Researcher: The target is a response regulator receiver domain-containing protein from Chitinophaga.

Target sequence: MTRKILITESEVDIKLLLSSLLKKHYQISFVNDAKLLLEGAFEKPDLFILNSQLPDHNILEVCRRLKSDINTKEIPILIISASEDIDSLMEACPGDDFIRKPFSGSELLAKVHSAINTNITSK

Starting minibinder: NNIENLTKKEIKEEIEEMVKKVPEEIKELVADYASLFIAALKDADDPHFVFKLWRRLLKRILKEYRASQ

Co-folded model of the target and the binder:
């Protein structure tokens, strides 16, 4: 069964770019708005990929909500962030994994593989 | 339609030149996007698809910028 990834992204050309990097290995779904994550309005993935810059919501609020919900707290989160933001995000979200922009397809795939399989290994 | 014959290196150079030509007010935003597309070119199976997506995104950003003037 192909592993599922849910990605927050609203820009169509970024969605297509990310799909081109990941679809060979994974089933990809997008939510345009972090509100859908807060409302639980999504099919559960095997990995969340979140942008640290969300238009209407603080990334920490979203991460806290996902980690406190029994239905999603065991699902790994990979945060895409610019280099200058990562240090503060690591302090605020010590259990989350991060990928620094800019990244190649191979860098993204390695981070996704590690995030998904680390959960399996630790269980 | 010589765009379809560009190498990865030439595509990267074209993206970099396009960033230099945008209005200063949006240059940081456009450069941030450009860096993502340039990094994706490194191991892209279809670099011309990556370049097409970049050109579409840039066109939309410029259209929105002009509308906001």
């Amino acid at each position: 069964m192909t592993r599922k990834i849910l990605i927050t992204e609203s820009e169509v050309d970024i969605k297509l770019l990310l799909s081109s990097l990941l679809k060979k290995h994974y089933q990809i779904s997008f939510v345009n708005d972090a509100k859908l994550l807060l409302e639980g309005a999504f099919e559960k993935p095997d990995l969340f990929i979140l942008n640290s810059q969300l238009p209407d919501h603080n990334i920490l609020e979203v991460c806290r909500r996902l980690k406190s919900d029994i239905n999603t707290k065991e699902i790994p989160i990979l945060i895409i962030s610019a280099s200058e933001d990562i240090d503060s995000l690591m302090e605020a979200c010590p259990g989350d994994d991060f990928i620094r922009k800019p990244f190649s397809g191979s860098e993204l795939l390695a981070k996704v593989h590690s995030a998904i399989n680390t959960n399996i290994t630790s269980k | 339609n010589n765009i379809e014959n560009l190498t990865k290196k030439e595509i990267k150079e074209e993206i970099e030149e396009m960033v230099k030509k945008v209005p200063e007010e949006i240059k940081e935003l456009v450069a941030d996007y450009a860096s993502l597309f340039i990094a994706a070119l490194k191991d892209a199976d279809d670099p011309h698809f990556v370049f097409k997506l970049w050109r579409r995104l840039l066109k939309r950003i410029l259209k929105e910028y002009r509308a906001s003037q």

Modeller: All structures and binding effects here are computed predictions, not measurements.

Researcher: What does L36M/L57F do to the binder?

Modeller: Predicted binding is greatly reduced. In helix 2, M36 keeps the leucine's contacts with the target's L17 and F103. In helix 3, L57 lay against target E11, whereas F57 rests on D13 and I14 and forms a backbone hydrogen bond with D13. The ring may be too bulky there, but either swap could be responsible. The starting design remains the parent sequence.

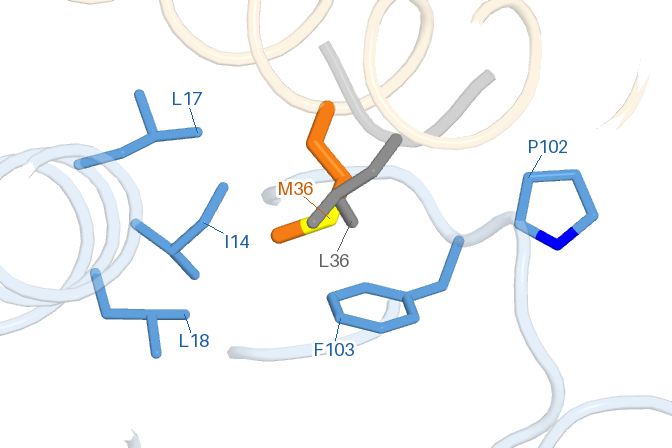
L36M near target L17 and F103, with the old side chain gray, the new one orange and target residues blue. The close-ups each come from a single predicted structure, whose polar contacts are dashed; the text counts only contacts that most of the models share.

Researcher: What about L53Y/R60V, both in helix 3?

Modeller: Predicted binding is sharply reduced, and the binder can't be placed reliably. In the parent sequence, L53 sits against target D13, L16 and L17, while R60 forms salt bridges with E11 and D13. Valine cannot pair with those acids, and tyrosine may crowd the leucine's space.

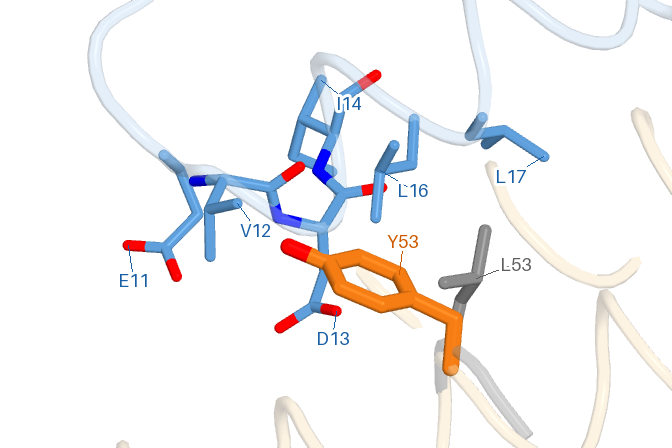
L53Y overlaid on the parent pose, near target D13, L16 and L17.

Researcher: And S35W/D43S, in helix 2?

Modeller: That reduces predicted binding, plainly though less severely. W35 extends the serine's contact with target P102 to F103. D43 had hydrogen-bonded to the backbone of target G105 and S106, and to the S106 side chain; S43 only grazes L21 and G105. Backbone NH groups at the start of a helix are good partners for a carboxylate, so losing those bonds may outweigh anything tryptophan adds.

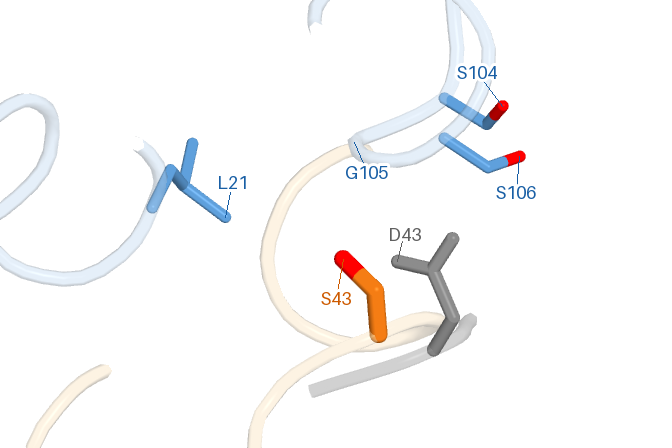
D43S beside target L21, G105 and S106.

Researcher: How does D43M/L53R fare?

Modeller: Predicted binding is much reduced, with no dependable model of the complex. Methionine cannot reproduce the aspartate's hydrogen bonds to target G105 and S106, and arginine brings a charge to a position facing the target's L16 and L17. Either could account for it.

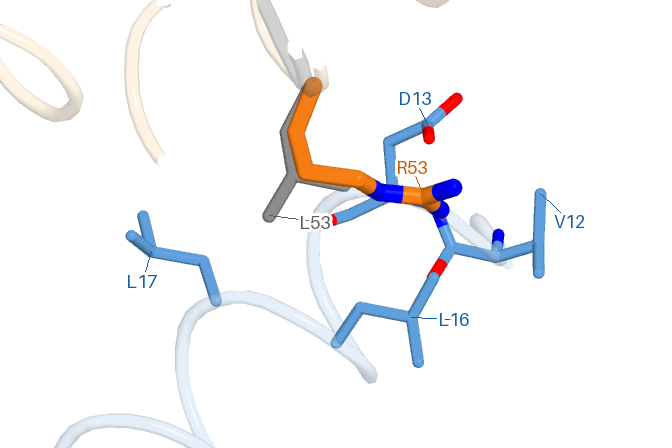
L53R overlaid on the parent pose, near target D13, L16 and L17.

Researcher: What happens with F37N alone?

Modeller: It greatly reduces predicted binding and leaves the pose uncertain. F37, in helix 2, covers the target's I14 and L17. Asparagine is smaller, polar and less suited to a helix, so I infer that this spot needs substantial hydrophobic cover, for the interface or for the binder's own fold.

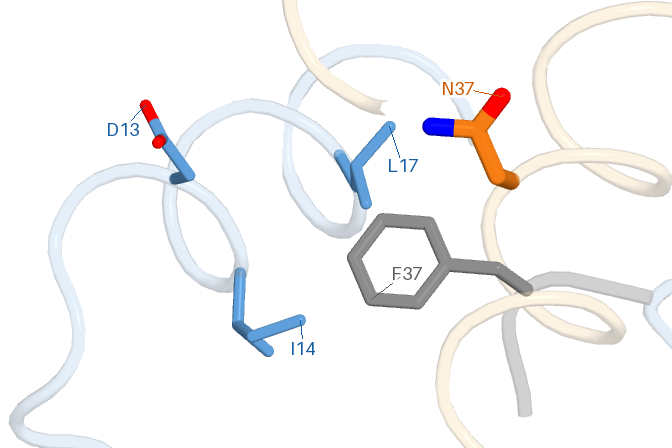
F37N beside target I14 and L17.

Researcher: What does D43E/R56A give?

Modeller: A large reduction in predicted binding, and no trustworthy pose. Alanine removes the salt bridge between R56, in helix 3, and target D13. Glutamate keeps the charge at 43, but its extra carbon may misalign the carboxylate with target G105 and S106. This variant can't separate those effects.

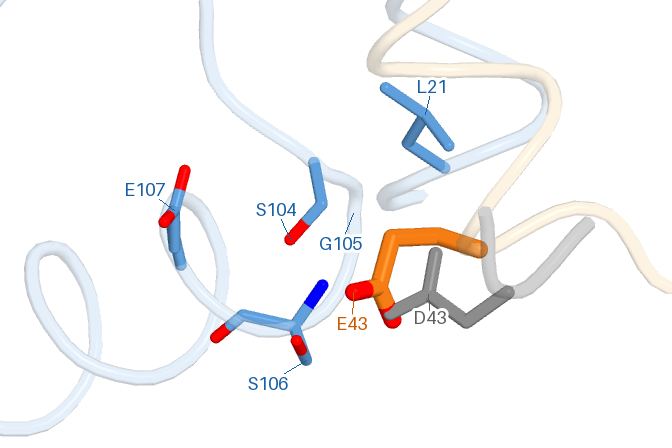
D43E overlaid on the parent pose, near target G105 and S106.

Researcher: F37M/A40V keeps both positions hydrophobic. What is the result?

Modeller: Predicted binding is strongly reduced, and the binder's placement is unclear. F37 and A40 both meet target L17, with F37 also reaching I14. Methionine lacks the ring's broad face, and branched valine needs more room than alanine. Shape probably matters here as well as hydrophobicity.

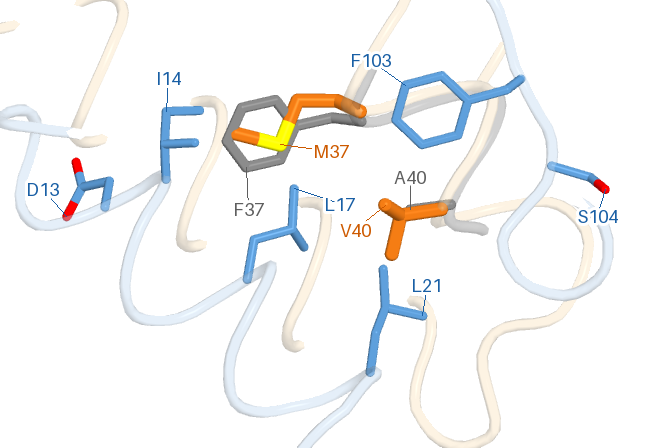
F37M/A40V near target I14, L17 and L21.

Researcher: What about E16R/M18Q, in helix 1?

Modeller: Predicted binding is improved. Neither position makes a lasting contact with the target before or after, so contacts don't explain the gain. The swaps make the binder more positive and more polar, which might affect its fold or its attraction to the target's acidic residues, but that is conjecture. Both are carried forward into the new parent sequence.

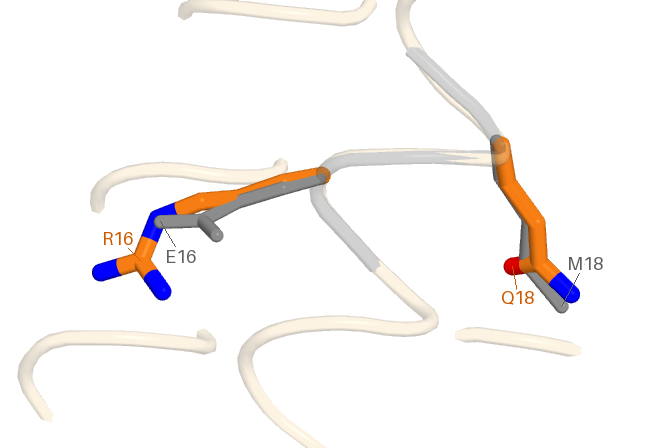
E16R/M18Q on the binder, with no target residue close enough to draw.

Researcher: And L53Q/R60Y on that parent sequence?

Modeller: Predicted binding is heavily reduced, with no pose to rely on. Glutamine puts a polar amide where L53 met the target's L16 and L17. Tyrosine can donate a hydrogen bond, but lacks the charge that paired R60 with target E11 and D13.

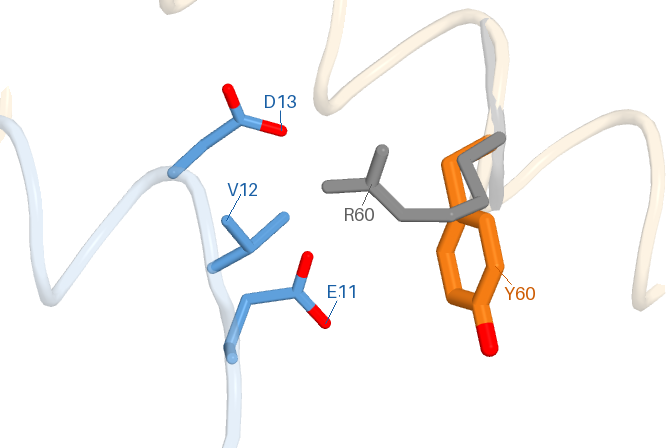
R60Y overlaid on the parent pose, near target E11 and D13.

Researcher: How does A39L/D43H turn out?

Modeller: Predicted binding is again greatly reduced, and the arrangement of the complex is uncertain. A39 fits against the target's P102 and F103 in a loop, where leucine may be too large. Histidine also removes the carboxylate that engaged target G105 and S106, so the fault could lie at either position.

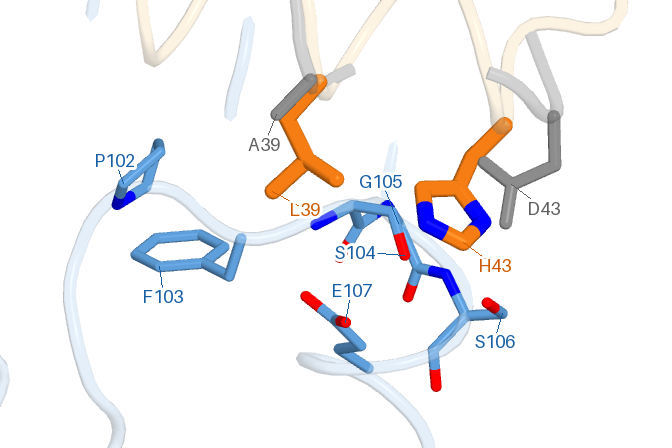
A39L/D43H overlaid on the parent pose, near target P102, F103, G105 and S106.

Researcher: What is the effect of S35M/R60W?

Modeller: It reduces predicted binding by a wide margin, and the binder docks differently. M35 loses the serine's contact with target P102. Where R60 paired with target E11 and D13, W60 lies among I14, L17, K101, P102 and F103. The tryptophan finds a largely hydrophobic patch, but that is the patch helix 2 occupies in the parent sequence, so these contacts come at the cost of the original arrangement.

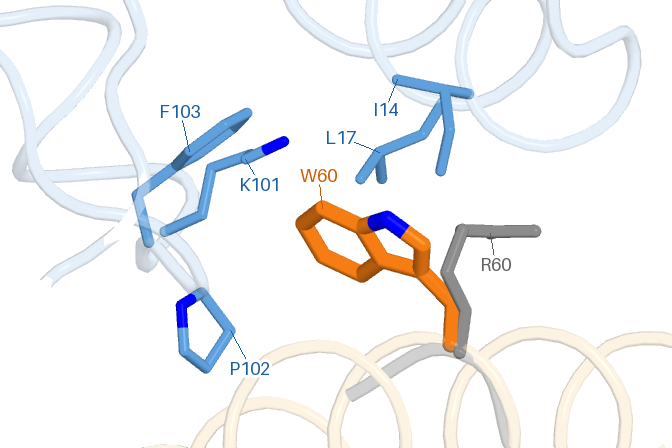
R60W near target I14, L17, K101, P102 and F103, with the old binder overlaid on the new pose.

Researcher: What about L53H by itself?

Modeller: Predicted binding is markedly reduced. H53 hydrogen-bonds to target D13 and touches D13 and L16, but gives up the leucine's contact with L17. Elsewhere, binder D43 loses its bond to the backbone of target G105. The new polar bond seems a poor exchange for a close hydrophobic fit.

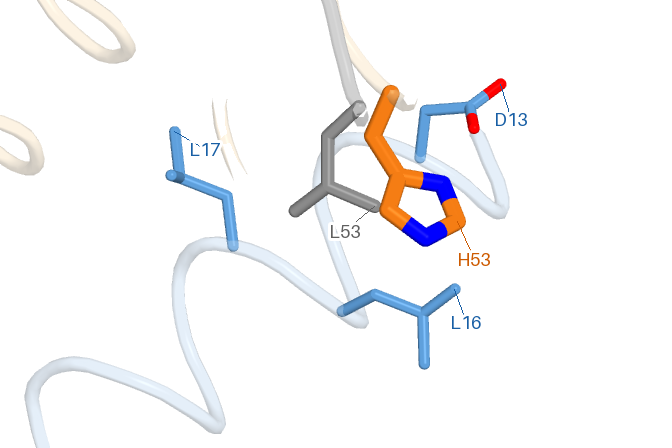
L53H beside target D13, L16 and L17.

Researcher: And R56K, which keeps the positive charge?

Modeller: Predicted binding is greatly reduced. Yet K56 retains both the contact and the salt bridge with target D13, and binder A40 even gains a contact with target L21, so the contacts don't account for the loss. Arginine's flat guanidinium group may hold the aspartate in a geometry that lysine cannot match.

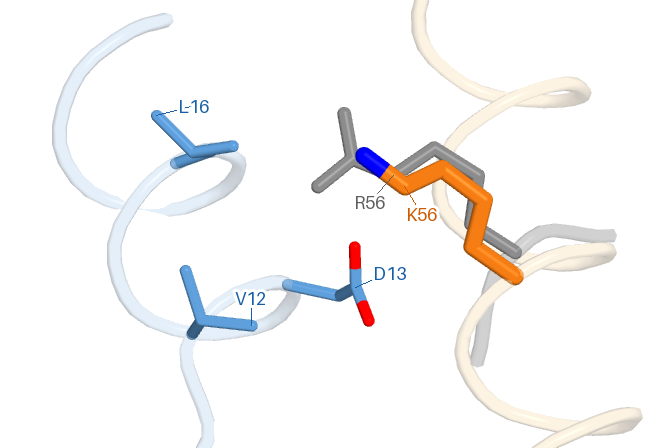
R56K near target V12, D13 and L16.

Researcher: What if the two swaps are R56K/L57R?

Modeller: Predicted binding is far reduced, and the binder shifts. R57 turns the leucine's contacts with target E11 and D13 into salt bridges, while K56 disengages. Binder D43 gains a salt bridge with target K24, and D32 and F49 pick up target P102 and L16, respectively. But binder S35 and A39 leave P102, and F37 leaves I14. An arginine one position along does not make up for R56K.

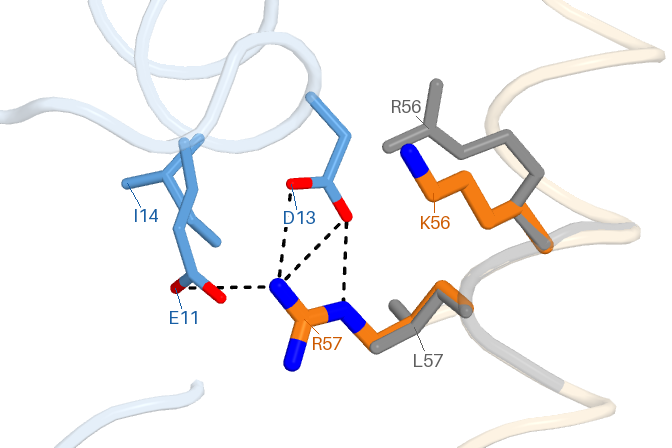
R56K/L57R near target E11, D13 and I14, with the old binder overlaid on the new pose.

Researcher: What does L36Q do?

Modeller: It improves predicted binding. L36 touched the target's I14, L17 and F103. Q36 gives up I14 and L17, lies against P102 and F103, and hydrogen-bonds to the F103 backbone. Loops can expose backbone groups that need partners, and glutamine apparently satisfies one, which neither leucine nor the earlier methionine could do with its side chain. L36Q joins the parent sequence.

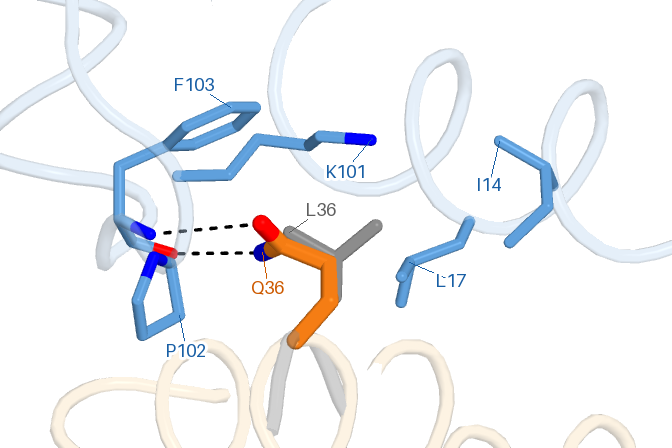
L36Q among target I14, L17, P102 and F103.

Researcher: How about F37R/L53V?

Modeller: Predicted binding is severely reduced, without a credible pose. Arginine puts a charge where F37 covered target I14 and L17, and valine may be too short to reach target L16 and L17 as L53 did. Both swaps disturb the cover over the same hydrophobic helix face.

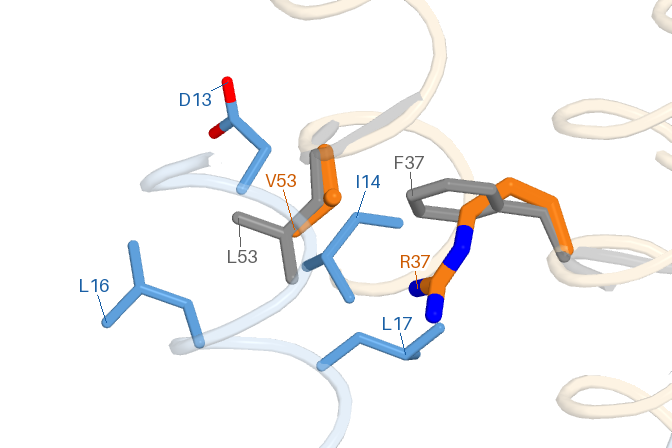
F37R/L53V overlaid on the parent pose, near target I14, L16 and L17.

Researcher: And D43E/R60M?

Modeller: The reduction in predicted binding is large, and the docking is unresolved. Methionine is long like arginine but cannot form salt bridges with target E11 and D13. Glutamate may again fit target G105 and S106 poorly, though it comes with a second swap here too, so its own cost is unknown.

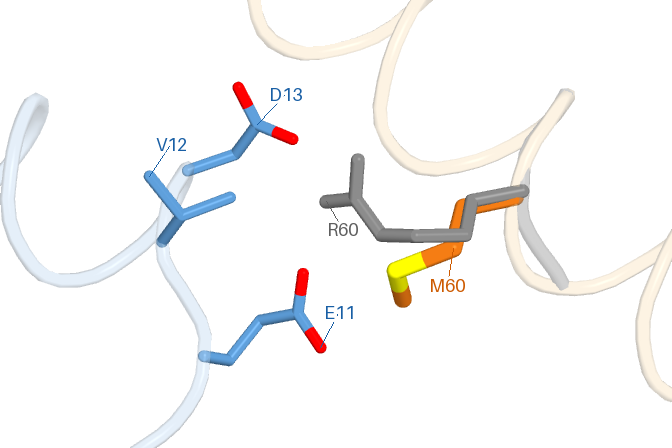
R60M overlaid on the parent pose, near target E11 and D13.

Researcher: What does L53H do now that Q36 is present?

Modeller: It still greatly reduces predicted binding, this time with a different pose. H53 touches target V12, D13 and L16, and again loses L17. Seeing this in both backgrounds supports the idea that position 53 needs a nonpolar side chain able to reach L17.

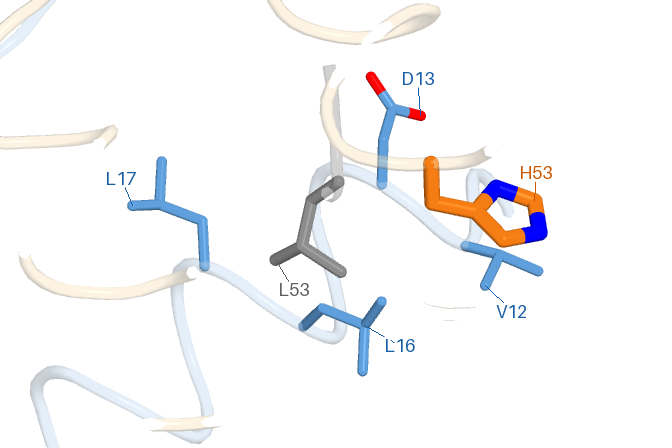
L53H near target V12, D13, L16 and L17.

Researcher: What comes of A40P/L53N?

Modeller: Predicted binding is much reduced, and the binder adopts another pose. P40 loses the alanine's contact with target L17, and proline may distort helix 2. N53 also leaves L17, touching target V12, D13 and L16 and hydrogen-bonding to the D13 backbone. As with histidine, a new hydrogen bond here comes with no predicted net gain.

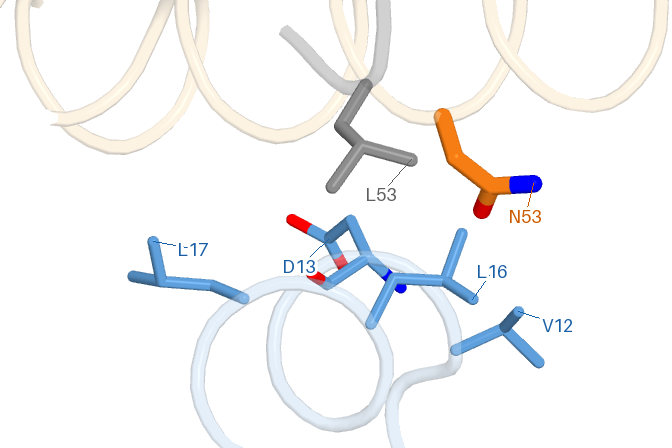
L53N near target V12, D13, L16 and L17.

Researcher: Which design is best overall?

Modeller: The one carrying E16R/M18Q/L36Q. Its predicted binding is greatly improved over the start, and its interface is modelled with confidence.

Final sequence: NNIENLTKKEIKEEIREQVKKVPEEIKELVADYASQFIAALKDADDPHFVFKLWRRLLKRILKEYRASQ

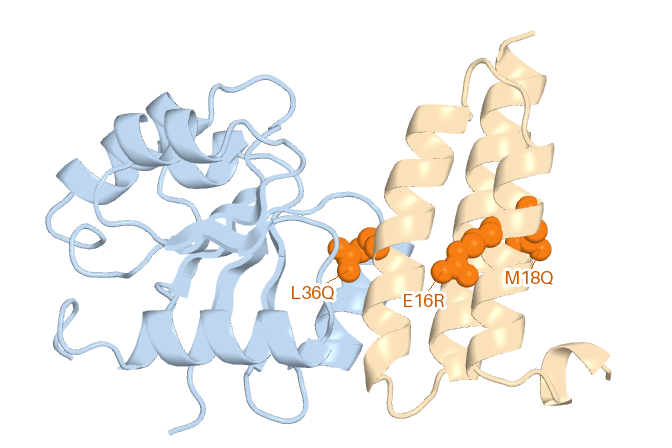
The final complex, with the target pale blue, the binder pale orange and the side chains changed from the start as orange spheres.

Researcher: So what does this target want from a binder?

Modeller: The predictions favor well-fitted hydrophobic cover over the target's I14, L16 and L17, with polar anchors on either side. Binder F37 and L53 are central to that cover, supported by Y33, A40 and V50, with F49 against target S20. The target's acidic E11 and D13 favor arginines at binder positions 56 and 60, with L57 alongside; at 56, even lysine falls short.

Along the target's P102 to S106 stretch, the favored design has small S35 and A39 against the loop, K42 against S104, Q36 bonding to the F103 backbone, and D43 bonding to G105 and S106. Away from the interface, the predictions favor R16 and Q18 in the binder as a pair, for reasons that remain unclear.

They argue against polar replacements at 37 and 53. Replacing D43 or R60, or enlarging A39 or A40, also looks unfavorable, although those changes only appear alongside other swaps. A new hydrogen bond is not enough by itself: the one that accompanies a predicted gain reaches the target's loop backbone while F37 and L53 keep the hydrophobic face covered.